The starting design is a helical minibinder of 92 residues that lays its first two helices against a bacterial protein, a putative PIN family toxin component of a toxin-antitoxin system.

Target sequence: MRVVLDTNVLLSGLMAPEGTPGRILAAWFEARFDVVMSIEQLAEIGRVLGYPKIHRKLKWDEQRIEQFIRQLYLRAEVVDLRSTSVEVPRDPQDSPILAALIASGAEALVSGDRDLLELRAKYPIQTPAEFVRRL

Starting binder sequence: SARASRTMYFFFAVDLQVGEHAKTPEDMRLAKAHQQASMRLLRAKYEGASEETLERLERETRRALHAFYRNAGADPDEAEEIYDALIAEIRQ

The two are predicted to dock like this:
């Protein structure tokens, strides 16, 4: 089962590992499902990990953040959206994770984002709570 | 949940220690091959694969880790220590 995780699910799981997002990350690390990421999403994660709020919690310097992004790159299936010719919607919600879902053909996108969830009539989008029940 | 958290931290720490050695594109390729081998082993354990299958996947994981360490010029004793810890975690 190939899945795209919303960046917020990934970050929440890292910051608070005992909640639902943390259980999802643990299942990924146990190889119970596969994660698809885009190059664009990896860049976003690297940028957000440098924010002061996140730094105060994790206390990761730039080198540690780069090592973590390398770990994600090594563990995930990584797609380069610039090299794909798959049609990706360019609506106001223009989101790398939705583009990664479409381009990769992943079975689900896991997100609590209200704007993304409004699209689930067309795309296989699930909340973290819905997804964790399948694991 | 505490068990799920411990498992995530264990594999996260292993990935960090292994990843410190990946400097070149070939190092990255071999590190990814090891990650894929370990994920196949974990999947097989979760799915209740036979002991014969688990032992084969364990050997493949060990070979991939040592191939990475050899290419990176890293200490093979560390590779063996990491492998032993990985198998102990998977098998419990």

The binder's first helix reaches from target Pro17 across Phe29 to Gln71. Its second runs from target Tyr73 and Leu74 to the stretch between Glu30 and Asp34. All structures and binding outcomes here come from computed models of the complex, and none is measured. Each variant is compared with the parent sequence, the best design up to that point.

Problem: What does M28D, in the binder's second helix, do to predicted affinity?

Solution: Predicted affinity falls sharply. Binder Met28 rests against target Arg70, Tyr73 and Leu74, whereas the aspartate variant cannot be placed reliably. A short, charged side chain probably covers this largely nonpolar patch poorly.

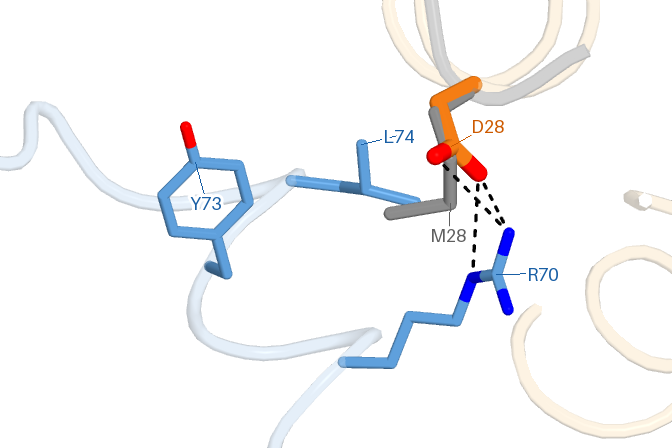
M28D beside target Arg70, Tyr73 and Leu74, with the old side chain gray, the new one orange and target residues blue. Only one of the repeated predictions is pictured each time, with dashes for its possible hydrogen bonds; the text goes by what most predictions agree on, which may be fewer bonds.

Problem: How does glutamate fare at the same position, in M28E?

Solution: It also scores far below the parent sequence, and its binding arrangement is uncertain. An extra carbon does not compensate, which suggests that a carboxylate is a poor substitute for methionine's hydrophobic surface, even near target Arg70. Met28 stays.

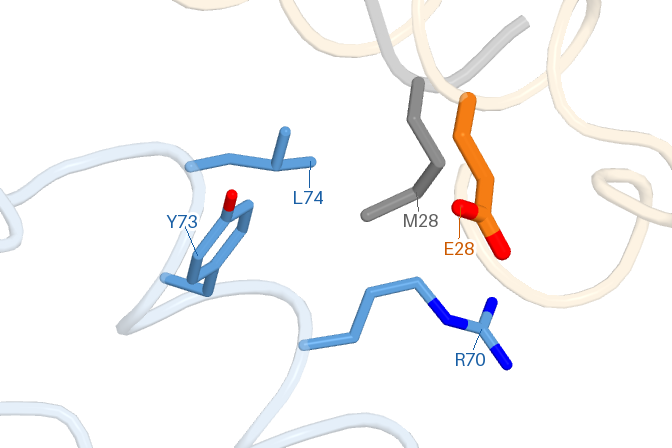
M28E with target Arg70, Tyr73 and Leu74.

Problem: What follows when A31I enlarges a side chain on the second helix?

Solution: Predicted affinity decreases, and alanine is retained. Binder Ala31 lies against target Leu74. The variant gives no dependable model of the complex, but branched isoleucine may crowd a space suited to a methyl group.

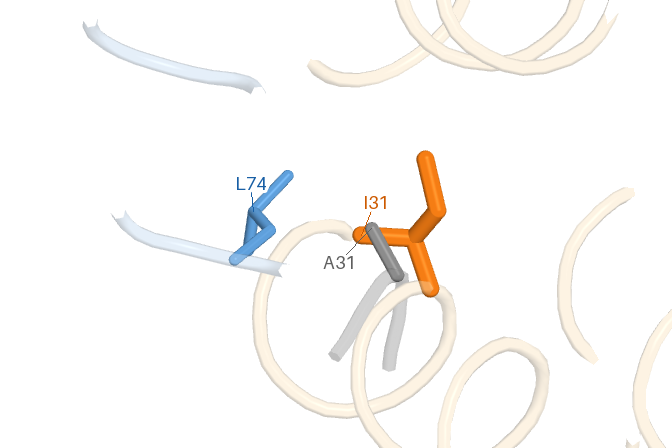
A31I with target Leu74.

Problem: What is the effect of D15Q, which removes a charge from the first helix?

Solution: It is expected to reduce affinity and is set aside. Binder Asp15 touches target Gln71 and forms a salt bridge with Arg75. Glutamine's contacts are uncertain, but it may give up that attraction without supplying enough in return.

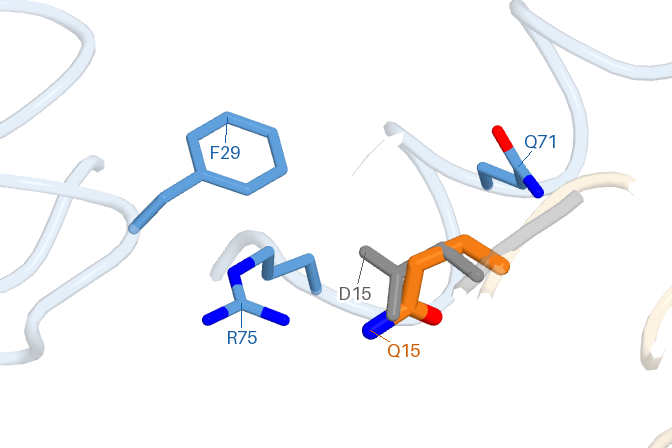
D15Q with target Phe29, Gln71 and Arg75.

Problem: How does M39F, in the second helix, compare with the parent sequence?

Solution: It scores below it, so methionine remains. Binder Met39 meets target Ala31, while the variant has no clear placement. A rigid ring may fit beside this target loop less easily than a flexible chain.

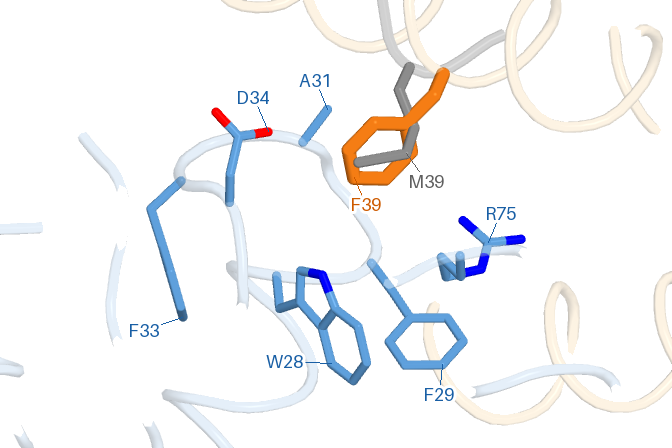
M39F with target Trp28, Phe29, Ala31, Phe33, Asp34 and Arg75.

Problem: What happens when Y9W exchanges aromatic residues in the first helix?

Solution: Predicted affinity is essentially unchanged, and tyrosine stays. Either ring leans on target Pro17, so the larger one seems to add little. Elsewhere, binder Gln35 trades its hydrogen bond to target Arg75 for a packing contact.

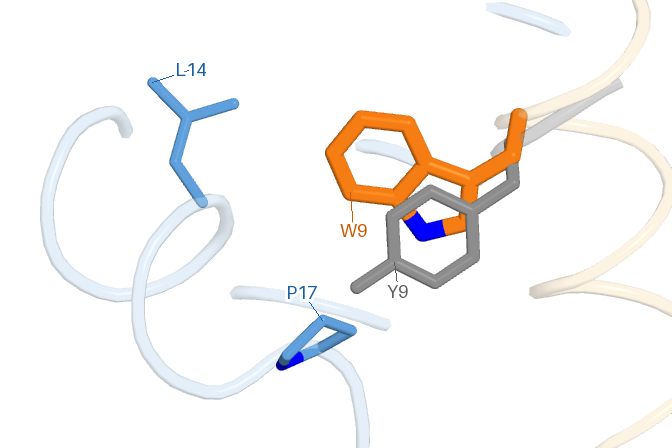
Y9W with target Leu14 and Pro17.

Problem: What does the charge reversal R63E do in the third helix?

Solution: The variant scores about level with the parent sequence and is not carried forward. Neither arginine nor glutamate makes lasting contact with the target from here, which probably explains the indifference.

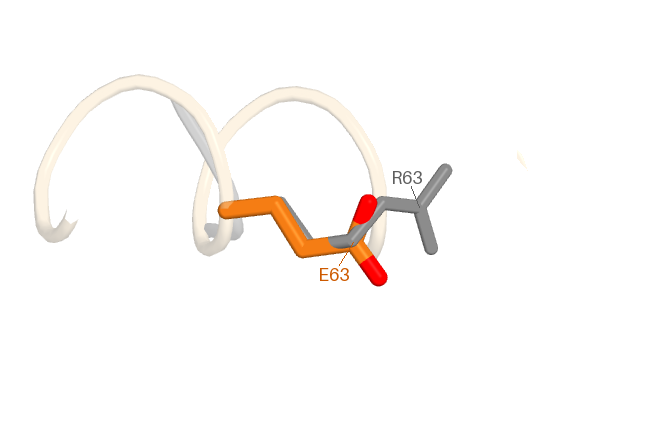
R63E, with no target residue near enough to draw.

Problem: How does the design respond to K32V in the second helix?

Solution: The change is predicted to diminish binding greatly and is dropped. Binder Lys32 hydrogen bonds to the backbone of target Tyr73, Leu74 and Ala76, where a helix ends. Such exposed carbonyls suit lysine's amino group. Valine has neither the reach nor a side-chain donor, a likely reason that no convincing complex emerges.

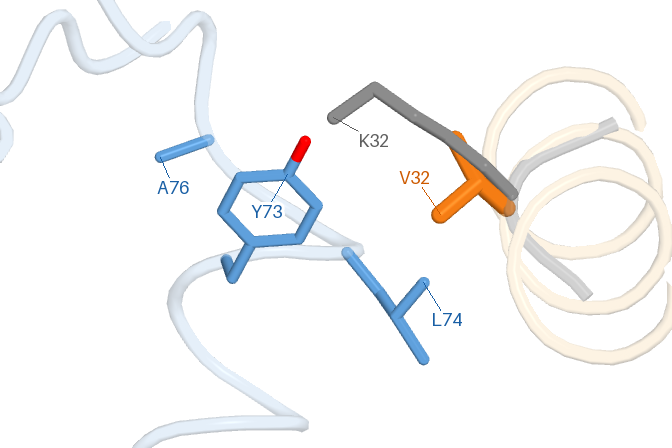
K32V laid onto the parent's pose, with target Tyr73, Leu74 and Ala76.

Problem: What comes of M8S in the first helix?

Solution: Predicted affinity falls, so Met8 is kept. This binder residue nestles among target Pro17, Leu25, Ala26 and Phe29. The variant's position is unresolved, but small, polar serine presumably leaves this hydrophobic patch poorly covered.

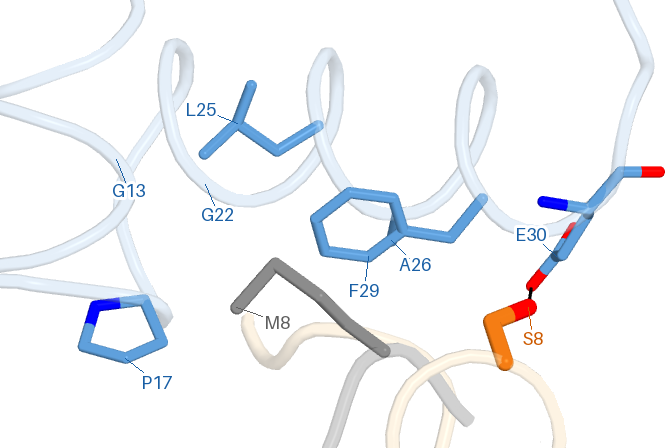
M8S with target Gly13, Pro17, Gly22, Leu25, Ala26, Phe29 and Glu30.

Problem: Back at binder position 15, what does D15Y do?

Solution: Predicted affinity holds about steady, and aspartate stays. Tyrosine loses the salt bridge to target Arg75 but still touches Gln71 and adds a backbone hydrogen bond with it. Binder Ala22 gains a backbone hydrogen bond with target Arg70, while binder Met39 leaves target Ala31. Read alongside D15Q, this suggests that the salt bridge is useful but can be offset by other contacts.

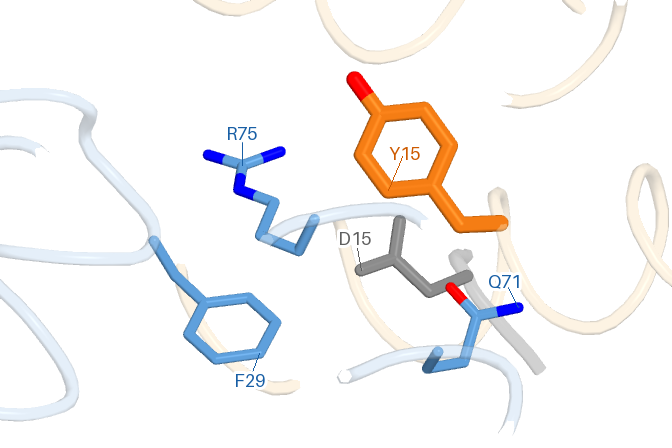
D15Y with target Phe29, Gln71 and Arg75.

Problem: Where does F12M, in the first helix, stand against the parent sequence?

Solution: It scores far above it and becomes the new parent sequence. Binder Phe12 contacts target Phe29, Trp60 and Phe68, with a backbone hydrogen bond to Gln71. Methionine keeps all of these except Trp60, and binder Gln35 shifts from hydrogen bonding to packing against target Arg75. The contacts alone do not explain so large a gain. Flexible methionine may simply fit among the aromatic rings with less strain.

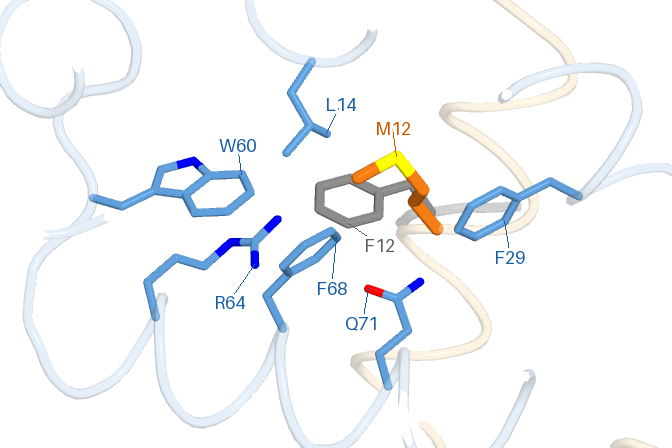
F12M with target Leu14, Phe29, Trp60, Arg64, Phe68 and Gln71.

Problem: With Met12 in place, what does R43F do in the second helix?

Solution: Predicted affinity decreases steeply, and arginine is retained. Binder Arg43 hydrogen bonds to the backbone of target Ala31 and forms a salt bridge with Asp34. A phenyl ring can do neither, which may be why the variant lacks a well-defined binding mode.

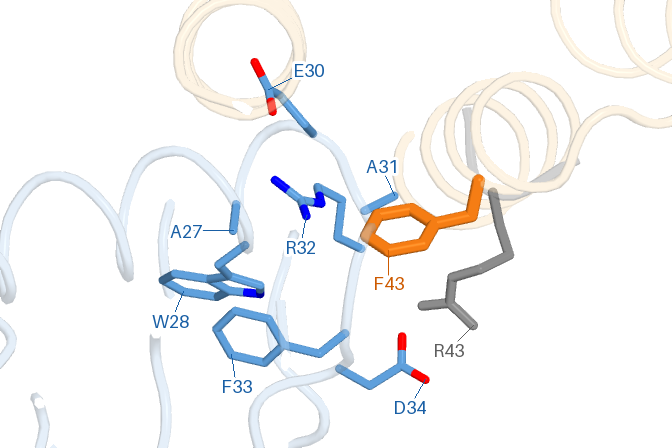
R43F laid onto the parent's pose, with target Ala27, Trp28, Glu30, Ala31, Arg32, Phe33 and Asp34.

Problem: What results when G19L adds a side chain to the first helix?

Solution: Predicted affinity rises, and the change joins the parent sequence. Leucine preserves glycine's backbone hydrogen bond with target Arg70 and adds packing against Arg70, Gln71 and Leu74. Binder Asp15 now reaches target Leu74, and binder Ala22 gains a backbone hydrogen bond with Arg70, although binder Met28 and Met39 lose touch with target Arg70 and Arg75, respectively. Leucine probably fills a gap and may also steady the helix.

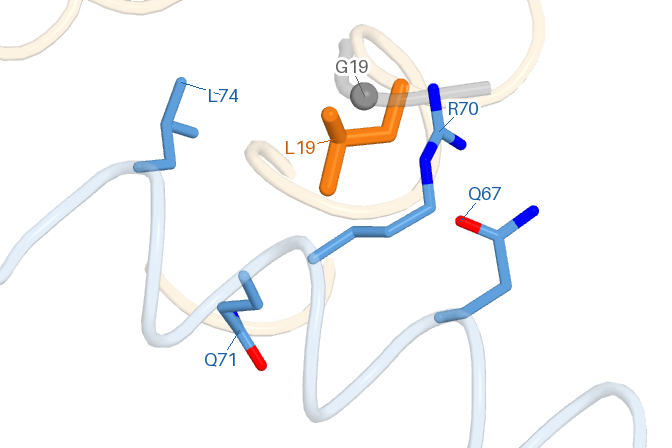
G19L with target Gln67, Arg70, Gln71 and Leu74.

Problem: How does S5I, early in the first helix, affect the prediction?

Solution: It is expected to enhance affinity and is carried forward. Binder Ser5 only grazes target Pro17, whereas isoleucine lies against both Pro17 and Glu18. The larger nonpolar side chain appears to extend the interface over this loop.

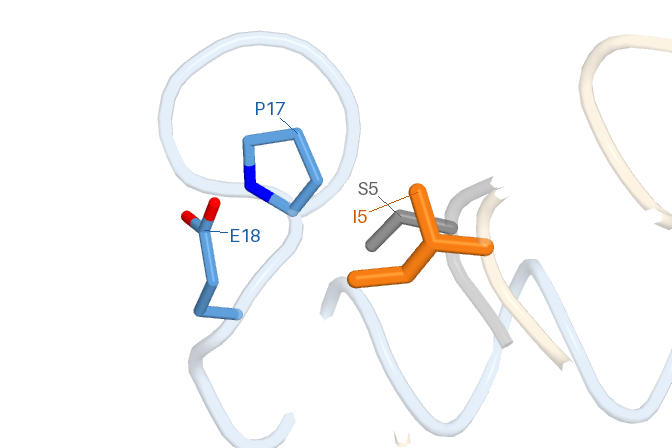
S5I with target Pro17 and Glu18.

Problem: What is the outcome of Q35V in the second helix?

Solution: Predicted affinity increases, and valine enters the parent sequence. Both side chains contact target Leu74 and Arg75, so the differences lie nearby. Binder Leu16, Ala31 and Lys32 gain contact with target Arg64, Leu74 and Tyr73, respectively. Meanwhile, binder Met12 parts from target Phe68, and target Leu74 loses its contact with binder Asp15 and its backbone hydrogen bond from Lys32. Compact valine may let the surfaces settle together better, though this mixed exchange points to no single cause.

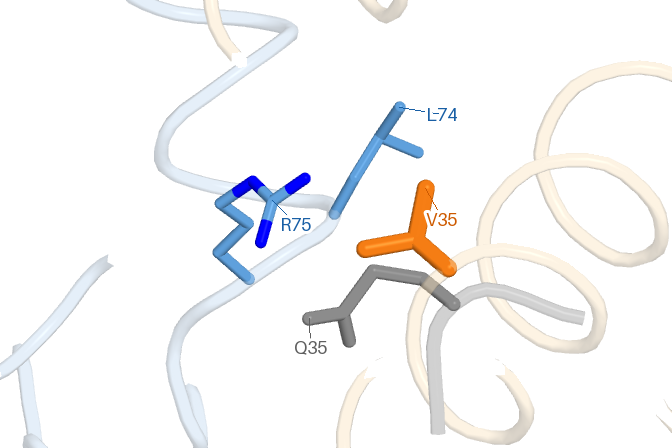
Q35V with target Leu74 and Arg75.

Problem: What does L19R do at binder position 19?

Solution: It is predicted to diminish binding severely, so leucine stays. Arginine still touches target Arg70 but loses leucine's backbone hydrogen bond there and its contacts with Gln71 and Leu74. Hydrogen bonds from binder Ala22 to target Arg70 and from binder Tyr46 to target Arg32 also disappear. The new positive charge sits close to Arg70, making repulsion a likely cause.

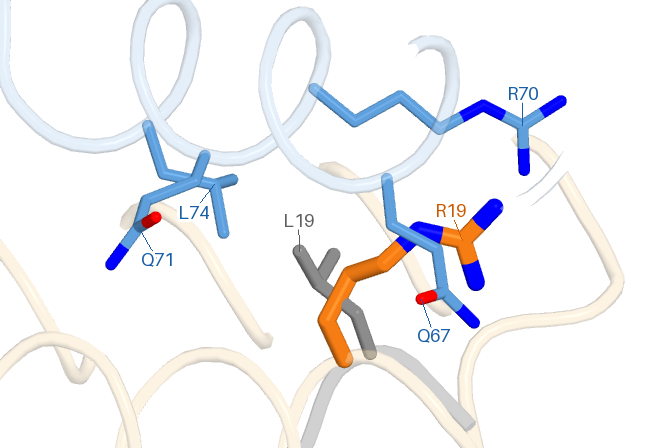
L19R with target Gln67, Arg70, Gln71 and Leu74.

The best design overall carries S5I+F12M+G19L+Q35V. It scores far above the starting design, and its interface is modeled with confidence.

Final binder sequence: SARAIRTMYFFMAVDLQVLEHAKTPEDMRLAKAHVQASMRLLRAKYEGASEETLERLERETRRALHAFYRNAGADPDEAEEIYDALIAEIRQ

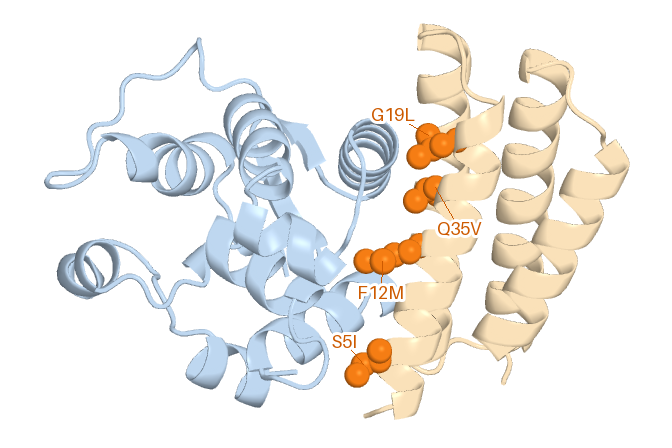
The whole final complex, with the target pale blue, the binder pale orange and the side chains of S5I+F12M+G19L+Q35V as orange spheres.

Against this target, the predictions favor two helices that combine fitted nonpolar side chains with a few polar anchors. On the binder's first helix, Ile5 and Met8 cover the target from Pro17 to Phe29, methionine is much preferred to phenylalanine at position 12, and Leu19 lies against target Arg70, Gln71 and Leu74. On the second, the target surface around Tyr73, Leu74 and Arg75 suits methionine at binder positions 28 and 39, small alanine at 31 and compact valine at 35.

The favored anchors are long and positive: binder Lys32 for the backbone at the end of the target helix, and binder Arg43 for target Ala31 and Asp34. Binder position 15 accepts aspartate or tyrosine better than glutamine, while positions 9 and 63 tolerate the changes tried. The predictions argue against acids at 28, arginine at 19, serine at 8, added bulk at 31 or 39, and hydrophobic replacements for either anchor.